# Substitutions in a helical minibinder against MbtB

The site on the phenyloxazoline synthase MbtB from Corynebacterium poses a mixed chemical problem. Its helices expose valines, alanines and a phenylalanine among acidic and other polar groups, so a binder has to cover nonpolar surface while accommodating neighbours that would otherwise sit in water.

The target sequence is: MSEQDDRTVGTVGTTGDAGGAVPAGAGTPGAGPAELDAVMDRLTAKVAGLMNIGVSEIDPEEELMDQGLDSVRLVEVVSFLREQGYRADFADLAEDSSLSAWRELLEDLGEDLGD

The starting design, a 65-residue minibinder, is: SFRRMMLLPFKSTYEDLFAEIDRSISALEAIPPGALSKRQRKRLRILLIARREVQNYIEMLEAEL

Modelled complex:
């Protein structure tokens, strides 16, 4: 069927991919280390897909925007994180686009319990 | 067409983020000249570039629809 043939994209106004079925609510506190690890794993996989590389090719200390992640793809990252319950801000992610910096941002946002 | 049905949800996401970026730019531009901190000046530069790139992408999607 042709509705997905142009791009890997979500439907219905949010950019969620085909698997955007994450239950509502942050079942357990979003600030927990295990939950943050799980979110970071999903985020890393999302970024790898956007860049067409393997997750093992990403150095978490290097800025992704220096490696080809542009503002358009960063919009998709922001949308993805919001689907996970984080109130991510575009400029915060863009100022330091390394996964290590993003983990610190999500840790701080998780202390707000996904507001 | 099928392309329109598949591209419209993507376009609305970019339009929503474009509006957020634009509002953030406006808020920074409302700060008096010379009162912007170093971090705020960096944010403004990042947002100005992003606004242009996202707008260009939205226009590209409109041309395909």
């Amino acid at each position: 069927m042709s509705e997905q043939d142009d791009r890997t994209v979500g439907t219905v106004g949010t950019t969620g991919d085909a698997g955007g079925a994450v239950p509502a609510g942050a079942g357990t506190p979003g600030a927990g280390p295990a939950e943050l690890d799980a979110v970071m794993d999903r985020l890393t996989a999302k970024v790898a897909g956007l860049m067409n590389i393997g997750v093992s090719e990403i150095d978490p200390e290097e800025e992704l925007m220096d490696q080809g992640l542009d503002s358009v793809r960063l919009v998709e990252v922001v949308s993805f994180l919001r689907e996970q319950g984080y109130r991510a801000d575009f400029a915060d992610l863009a100022e330091d686009s390394s996964l290590s910096a993003w983990r610190e941002l999500l840790e701080d946002l998780g202390e707000d319990l996904g507001d | 067409s099928f392309r329109r049905m598949m591209l419209l949800p993507f376009k609305s996401t970019y339009e929503d983020l474009f509006a957020e970026i634009d509002r953030s730019i406006s808020a920074l531009e409302a700060i008096p000249p010379g009162a912007l901190s170093k971090r705020q000046r960096k944010r403004l530069r990042i947002l100005l570039i992003a606004r242009r790139e996202v707008q260009n992408y939205i226009e590209m999607l409109e041309a395909e629809l």

All structures and binding outcomes here come from a model, and none has been measured. Each mutant is built on the incumbent, the best design so far, and compared with it.

## E53L

E53L makes the binder far less likely to bind, by the model, so the starting design remains the incumbent. Binder E53, on helix 2, rests against target S71 and hydrogen-bonds to its side chain and backbone. The mutant has no reliable predicted pose, so its contacts cannot be read, but a greasy side chain plausibly suits this polar spot poorly.

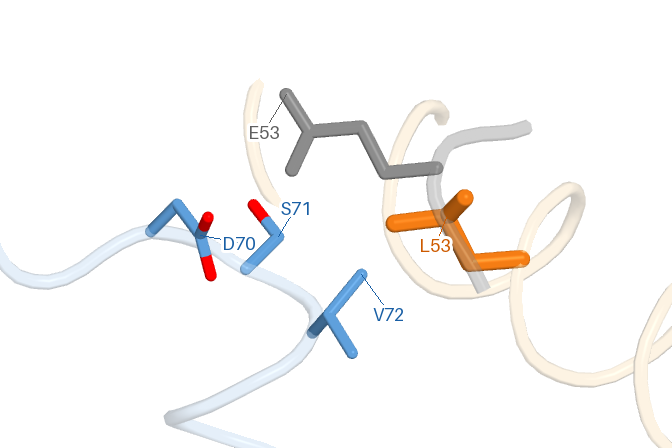
E53L beside target D70, S71 and V72, with the old side chain gray, the new one orange and target residues blue. Each close-up shows one of several predicted models, with close polar atoms joined by dashes; a bond that most other predictions lack is treated as absent in the text.

## A50S

With A50S, the model finds binding more likely, and this mutant becomes the incumbent. Serine keeps the alanine's contact with target F90 and adds a hydrogen bond to target S71. That bond probably accounts for the gain, which comes even though binder R39 and R43 lose salt bridges to target D92 and D89, respectively.

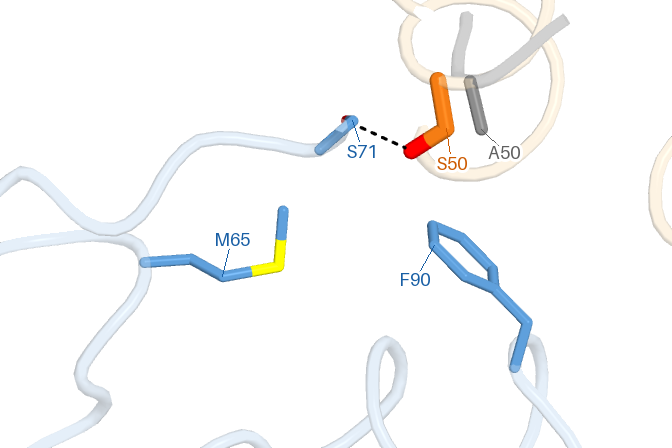
A50S with target M65, S71 and F90.

## Y14K

The Y14K mutant is much less likely to bind, by the model, and is dropped. On helix 1, binder Y14 lies across target V72, V75 and E76 and hydrogen-bonds to E76. Lysine holds no lasting contact, despite the nearby acid. The likely cost is the broad ring surface that covers the valines.

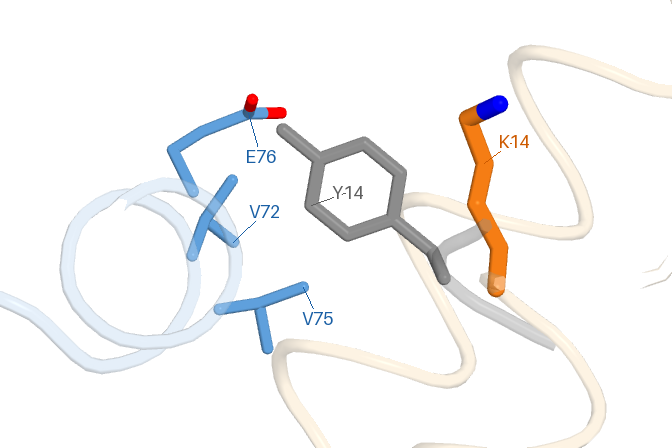
Y14K with target V72, V75 and E76.

## L47Y

L47Y sharply lowers the modelled likelihood of binding, and the incumbent stands. Binder L47, on helix 2, touches target F90 and A91, whereas tyrosine reaches only A91. Binder V54 also parts from target S71. New contacts with target D92 and E95 do not compensate, suggesting that the fit against F90 matters more.

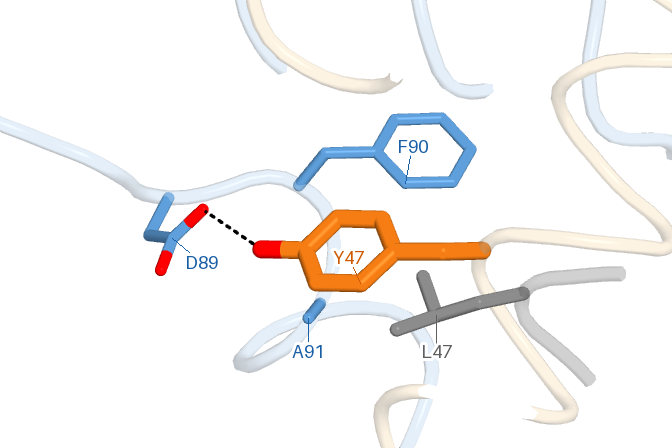
L47Y with target D89, F90 and A91.

## F10K

F10K is more likely to bind, by the model, and joins A50S in the incumbent. The phenylalanine on helix 1 has no stable target contact, while lysine forms a salt bridge with target E76. Binder Y14 also gains a hydrogen bond to the backbone of target V72. Trading an unengaged ring for a positive charge appears to suit this acidic edge.

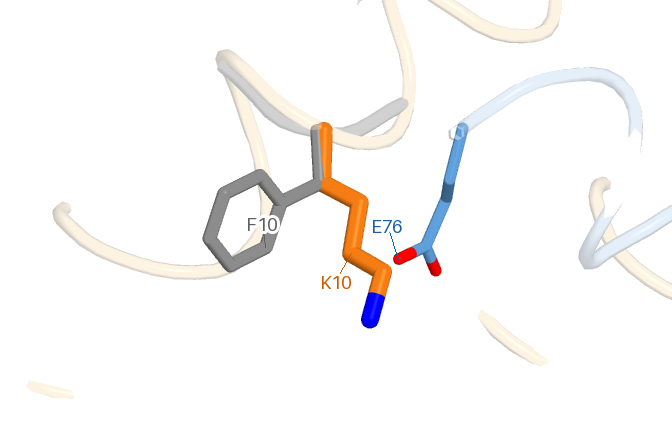
F10K with target E76.

## I21Y

The model rates I21Y far less likely to bind, so isoleucine stays. Binder I21, on helix 1, sits against target F90. The mutant cannot be placed on the target with confidence, so crowding by the larger ring is only a possible explanation.

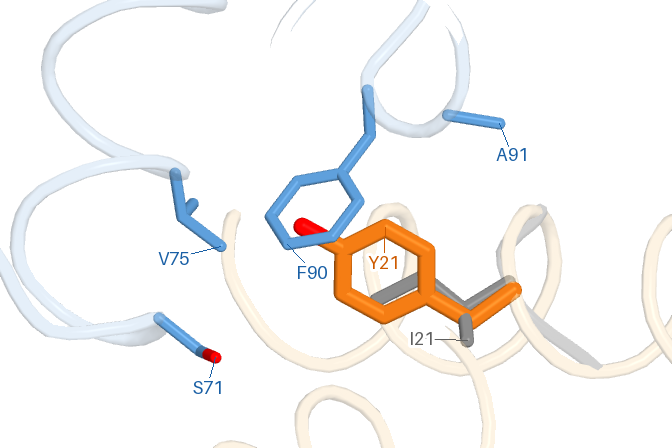
I21Y laid onto the incumbent's pose, with target S71, V75, F90 and A91.

## L17F

L17F raises the modelled likelihood of binding and is carried forward with A50S and F10K. Leucine on helix 1 contacts target V75 and F90; phenylalanine keeps both and extends to V78 and R82. Binder E20 gains a hydrogen bond to the backbone of target F90, and binder R43 settles against target E95. The ring seems to fill space that leucine leaves open.

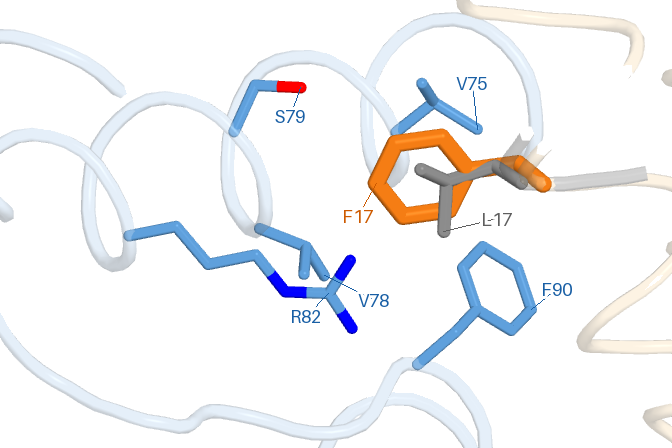
L17F with target V75, V78, S79, R82 and F90.

## E53S

E53S is about as likely to bind as the incumbent, by the model, and is not kept. Serine only grazes target S71 and V72, giving up the glutamate's hydrogen bonds to S71. Those bonds therefore look dispensable in this background. The penalty for E53L may reflect leucine's nonpolar bulk more than lost bonds, although that mutant comes from an earlier incumbent.

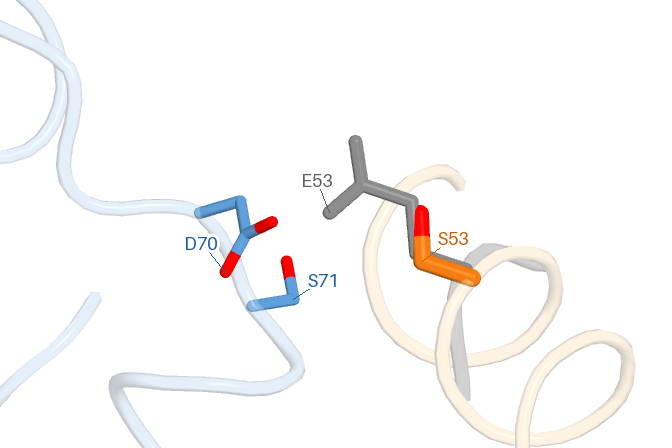
E53S with target D70 and S71.

## L47F

Binding becomes far less likely in the model with L47F, and leucine is retained. Like tyrosine, phenylalanine touches target A91 but loses F90. Binder K42, R43 and I46 also lose contacts with target E95, A91 and A94, respectively. Since this ring has no hydroxyl, aromatic size or shape is the probable shared problem.

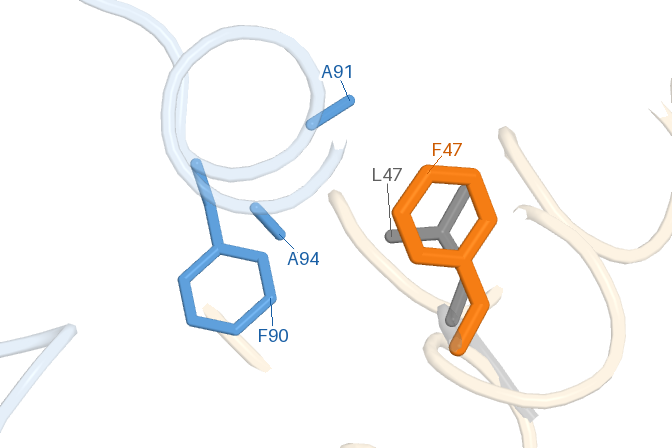
L47F with target F90, A91 and A94.

## I46Y

I46Y leaves the modelled likelihood of binding about the same, and the incumbent holds. Isoleucine on helix 2 meets target M65 and A94. Tyrosine keeps M65 and exchanges A94 for a hydrogen bond to target D66, apparently an even trade.

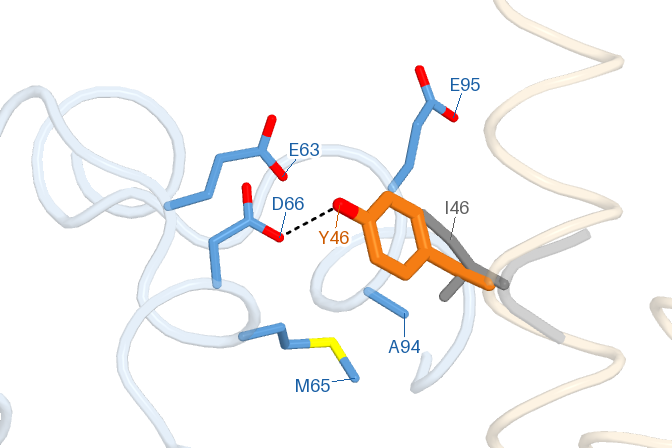
I46Y with target E63, M65, D66, A94 and E95.

## K10R

By the model, K10R is about equally likely to bind, so lysine stays. In the current incumbent, binder K10 only brushes target E76. Arginine makes a salt bridge there, but binder Y14 loses its hydrogen bond to the same acid, and the changes may cancel.

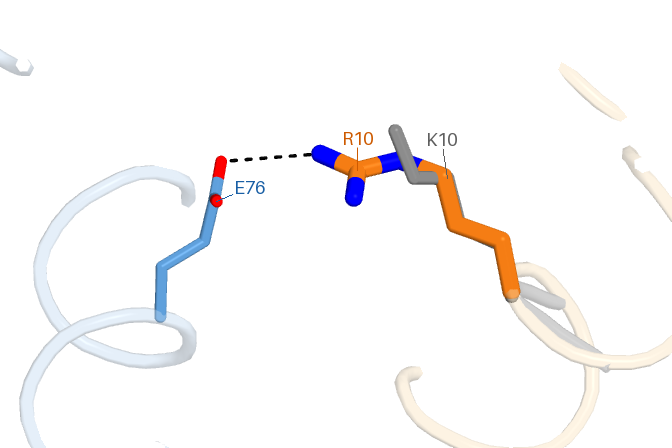
K10R with target E76.

## R43H

R43H has little effect on how likely the model finds binding and is not adopted. Arginine on helix 2 forms salt bridges with target D92 and E95. Histidine gives these up, stays against target A91 and E95, and hydrogen-bonds to the A91 backbone. The bridges thus seem replaceable.

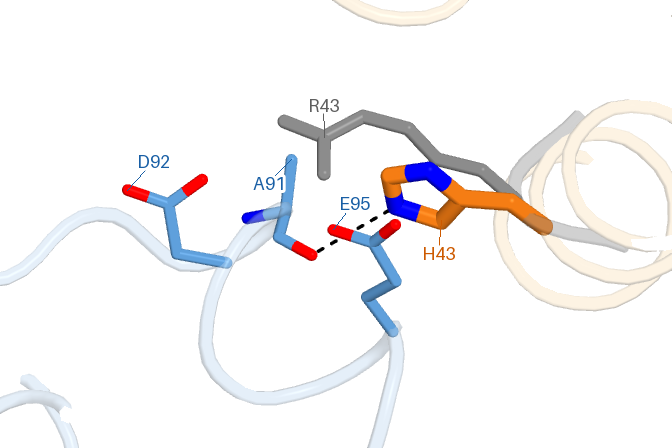
R43H with target A91, D92 and E95.

## S50V

The S50V mutant is far less likely to bind, by the model, and serine remains. Valine still touches target F90 but cannot hydrogen-bond to target S71 through its side chain. Alanine also lacks that bond, so branching may add a penalty by nudging the helices out of position. Consistent with this, binder Y14 and E20 lose their bonds to the target backbone.

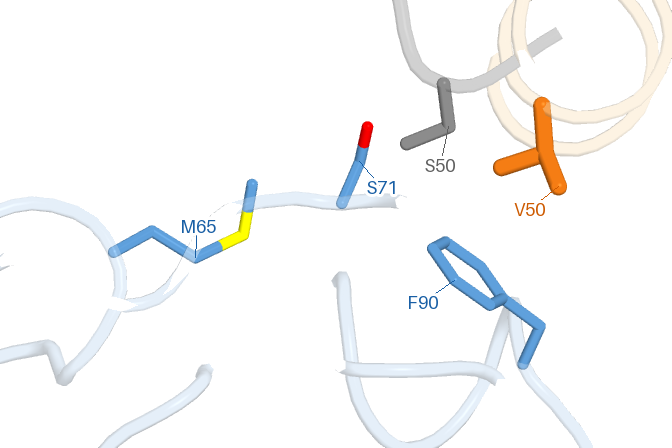
S50V with target M65, S71 and F90.

## L47Y with K10 and F17 present

On the current incumbent, L47Y again makes modelled binding much less likely and is discarded. Tyrosine retains target A91 and loses F90, while binder E20 loses its bond to the F90 backbone and binder R43 leaves A91. A regained salt bridge between binder K10 and target E76 does not rescue it.

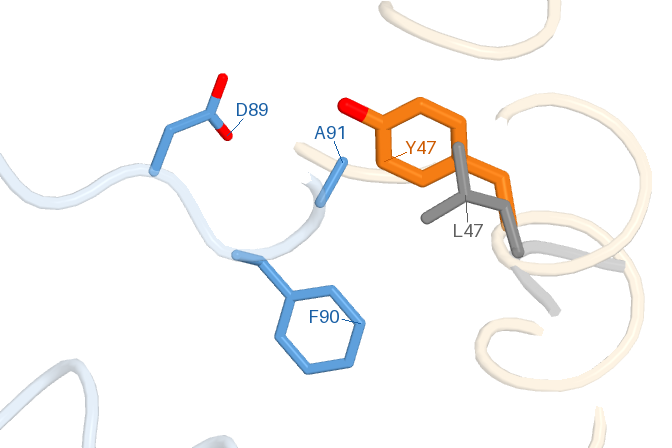
L47Y in this background, with target D89, F90 and A91.

## E20Q

The model finds E20Q roughly as likely to bind, and the incumbent is unchanged. Glutamate on helix 1 pairs with target R82 and bonds to the F90 backbone, but sits near the negative charge of target D89. Glutamine has just a hydrogen bond to R82. Relief from repulsion may offset the lost attraction.

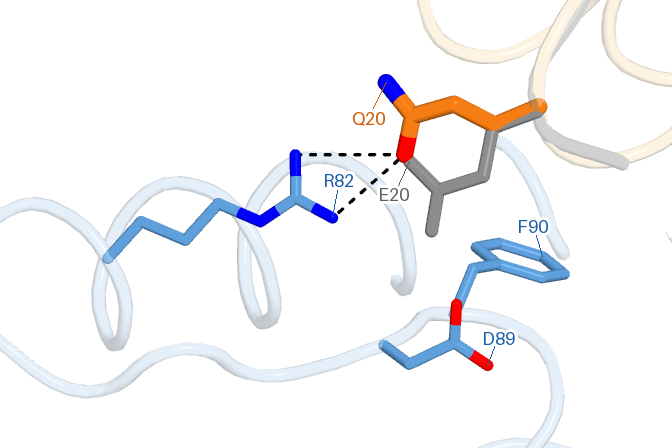
E20Q with target R82, D89 and F90.

## P9Q

P9Q is about as likely to bind in the model, so proline stays. Neither residue at this helix 1 position makes a persistent contact with the target, which fits the neutral result.

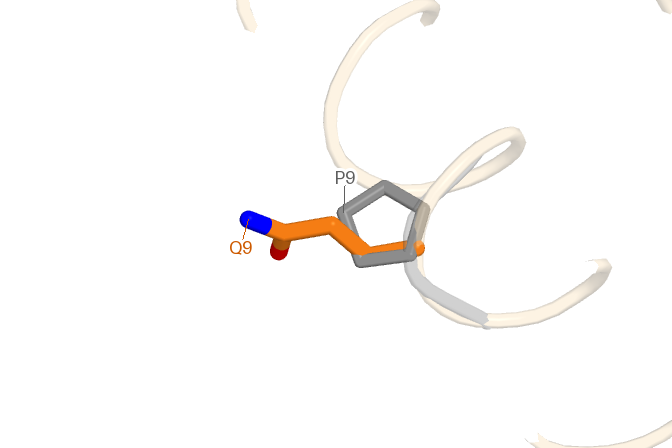
P9Q with the old binder laid onto the new pose and no target residue close enough to draw.

## R43K

With R43K, the modelled likelihood of binding holds level, and arginine is kept. Lysine reproduces both the contact with target A91 and E95 and the salt bridges to D92 and E95, so either long cation appears to serve.

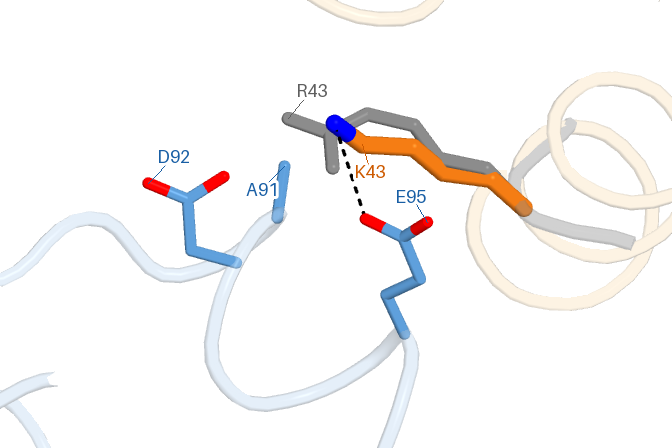
R43K with target A91, D92 and E95.

## F10K, L17F and A50S together

The best design overall is the incumbent established by L17F, which also carries F10K and A50S. By the model, it is far more likely to bind than the start, and its interface is predicted with confidence.

Its sequence is: SFRRMMLLPKKSTYEDFFAEIDRSISALEAIPPGALSKRQRKRLRILLISRREVQNYIEMLEAEL

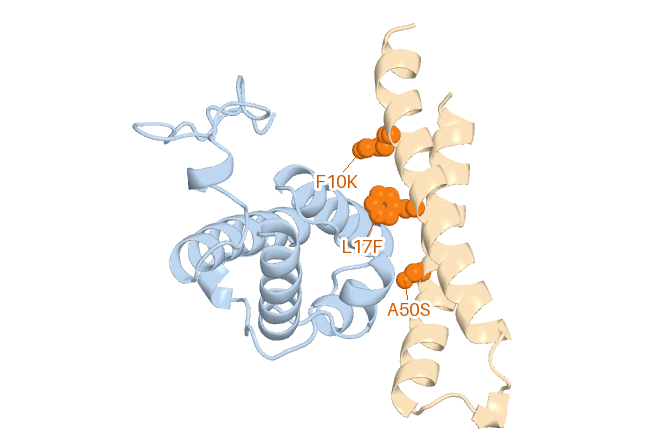
The whole final complex, with the target pale blue, the binder pale orange and side chains that differ from the start as orange spheres.

## What this target wants from a binder

The predictions favor closely fitted nonpolar cover over target V72, V75, V78, F90 and A91. On the binder, that means tyrosine at 14, phenylalanine at 17, and the aliphatic I21 and L47 against F90. Near target S71, they favor a small hydrogen-bonding serine at binder position 50 and a polar residue at 53, either glutamate or serine.

The rim is more permissive. Binder position 10 takes lysine or arginine near target E76, and 43 takes arginine, lysine or histidine near target D92 and E95. Binder position 20 accepts glutamate or glutamine, and 46 accepts isoleucine or tyrosine.

The predictions argue against tyrosine at 21, either tested ring at 47, lysine at 14, valine at 50 and leucine at 53. Added bulk is favored at 17, where it preserves existing contacts and extends them, while extra salt bridges at the rim do not appear to make up for a disturbed fit around target F90.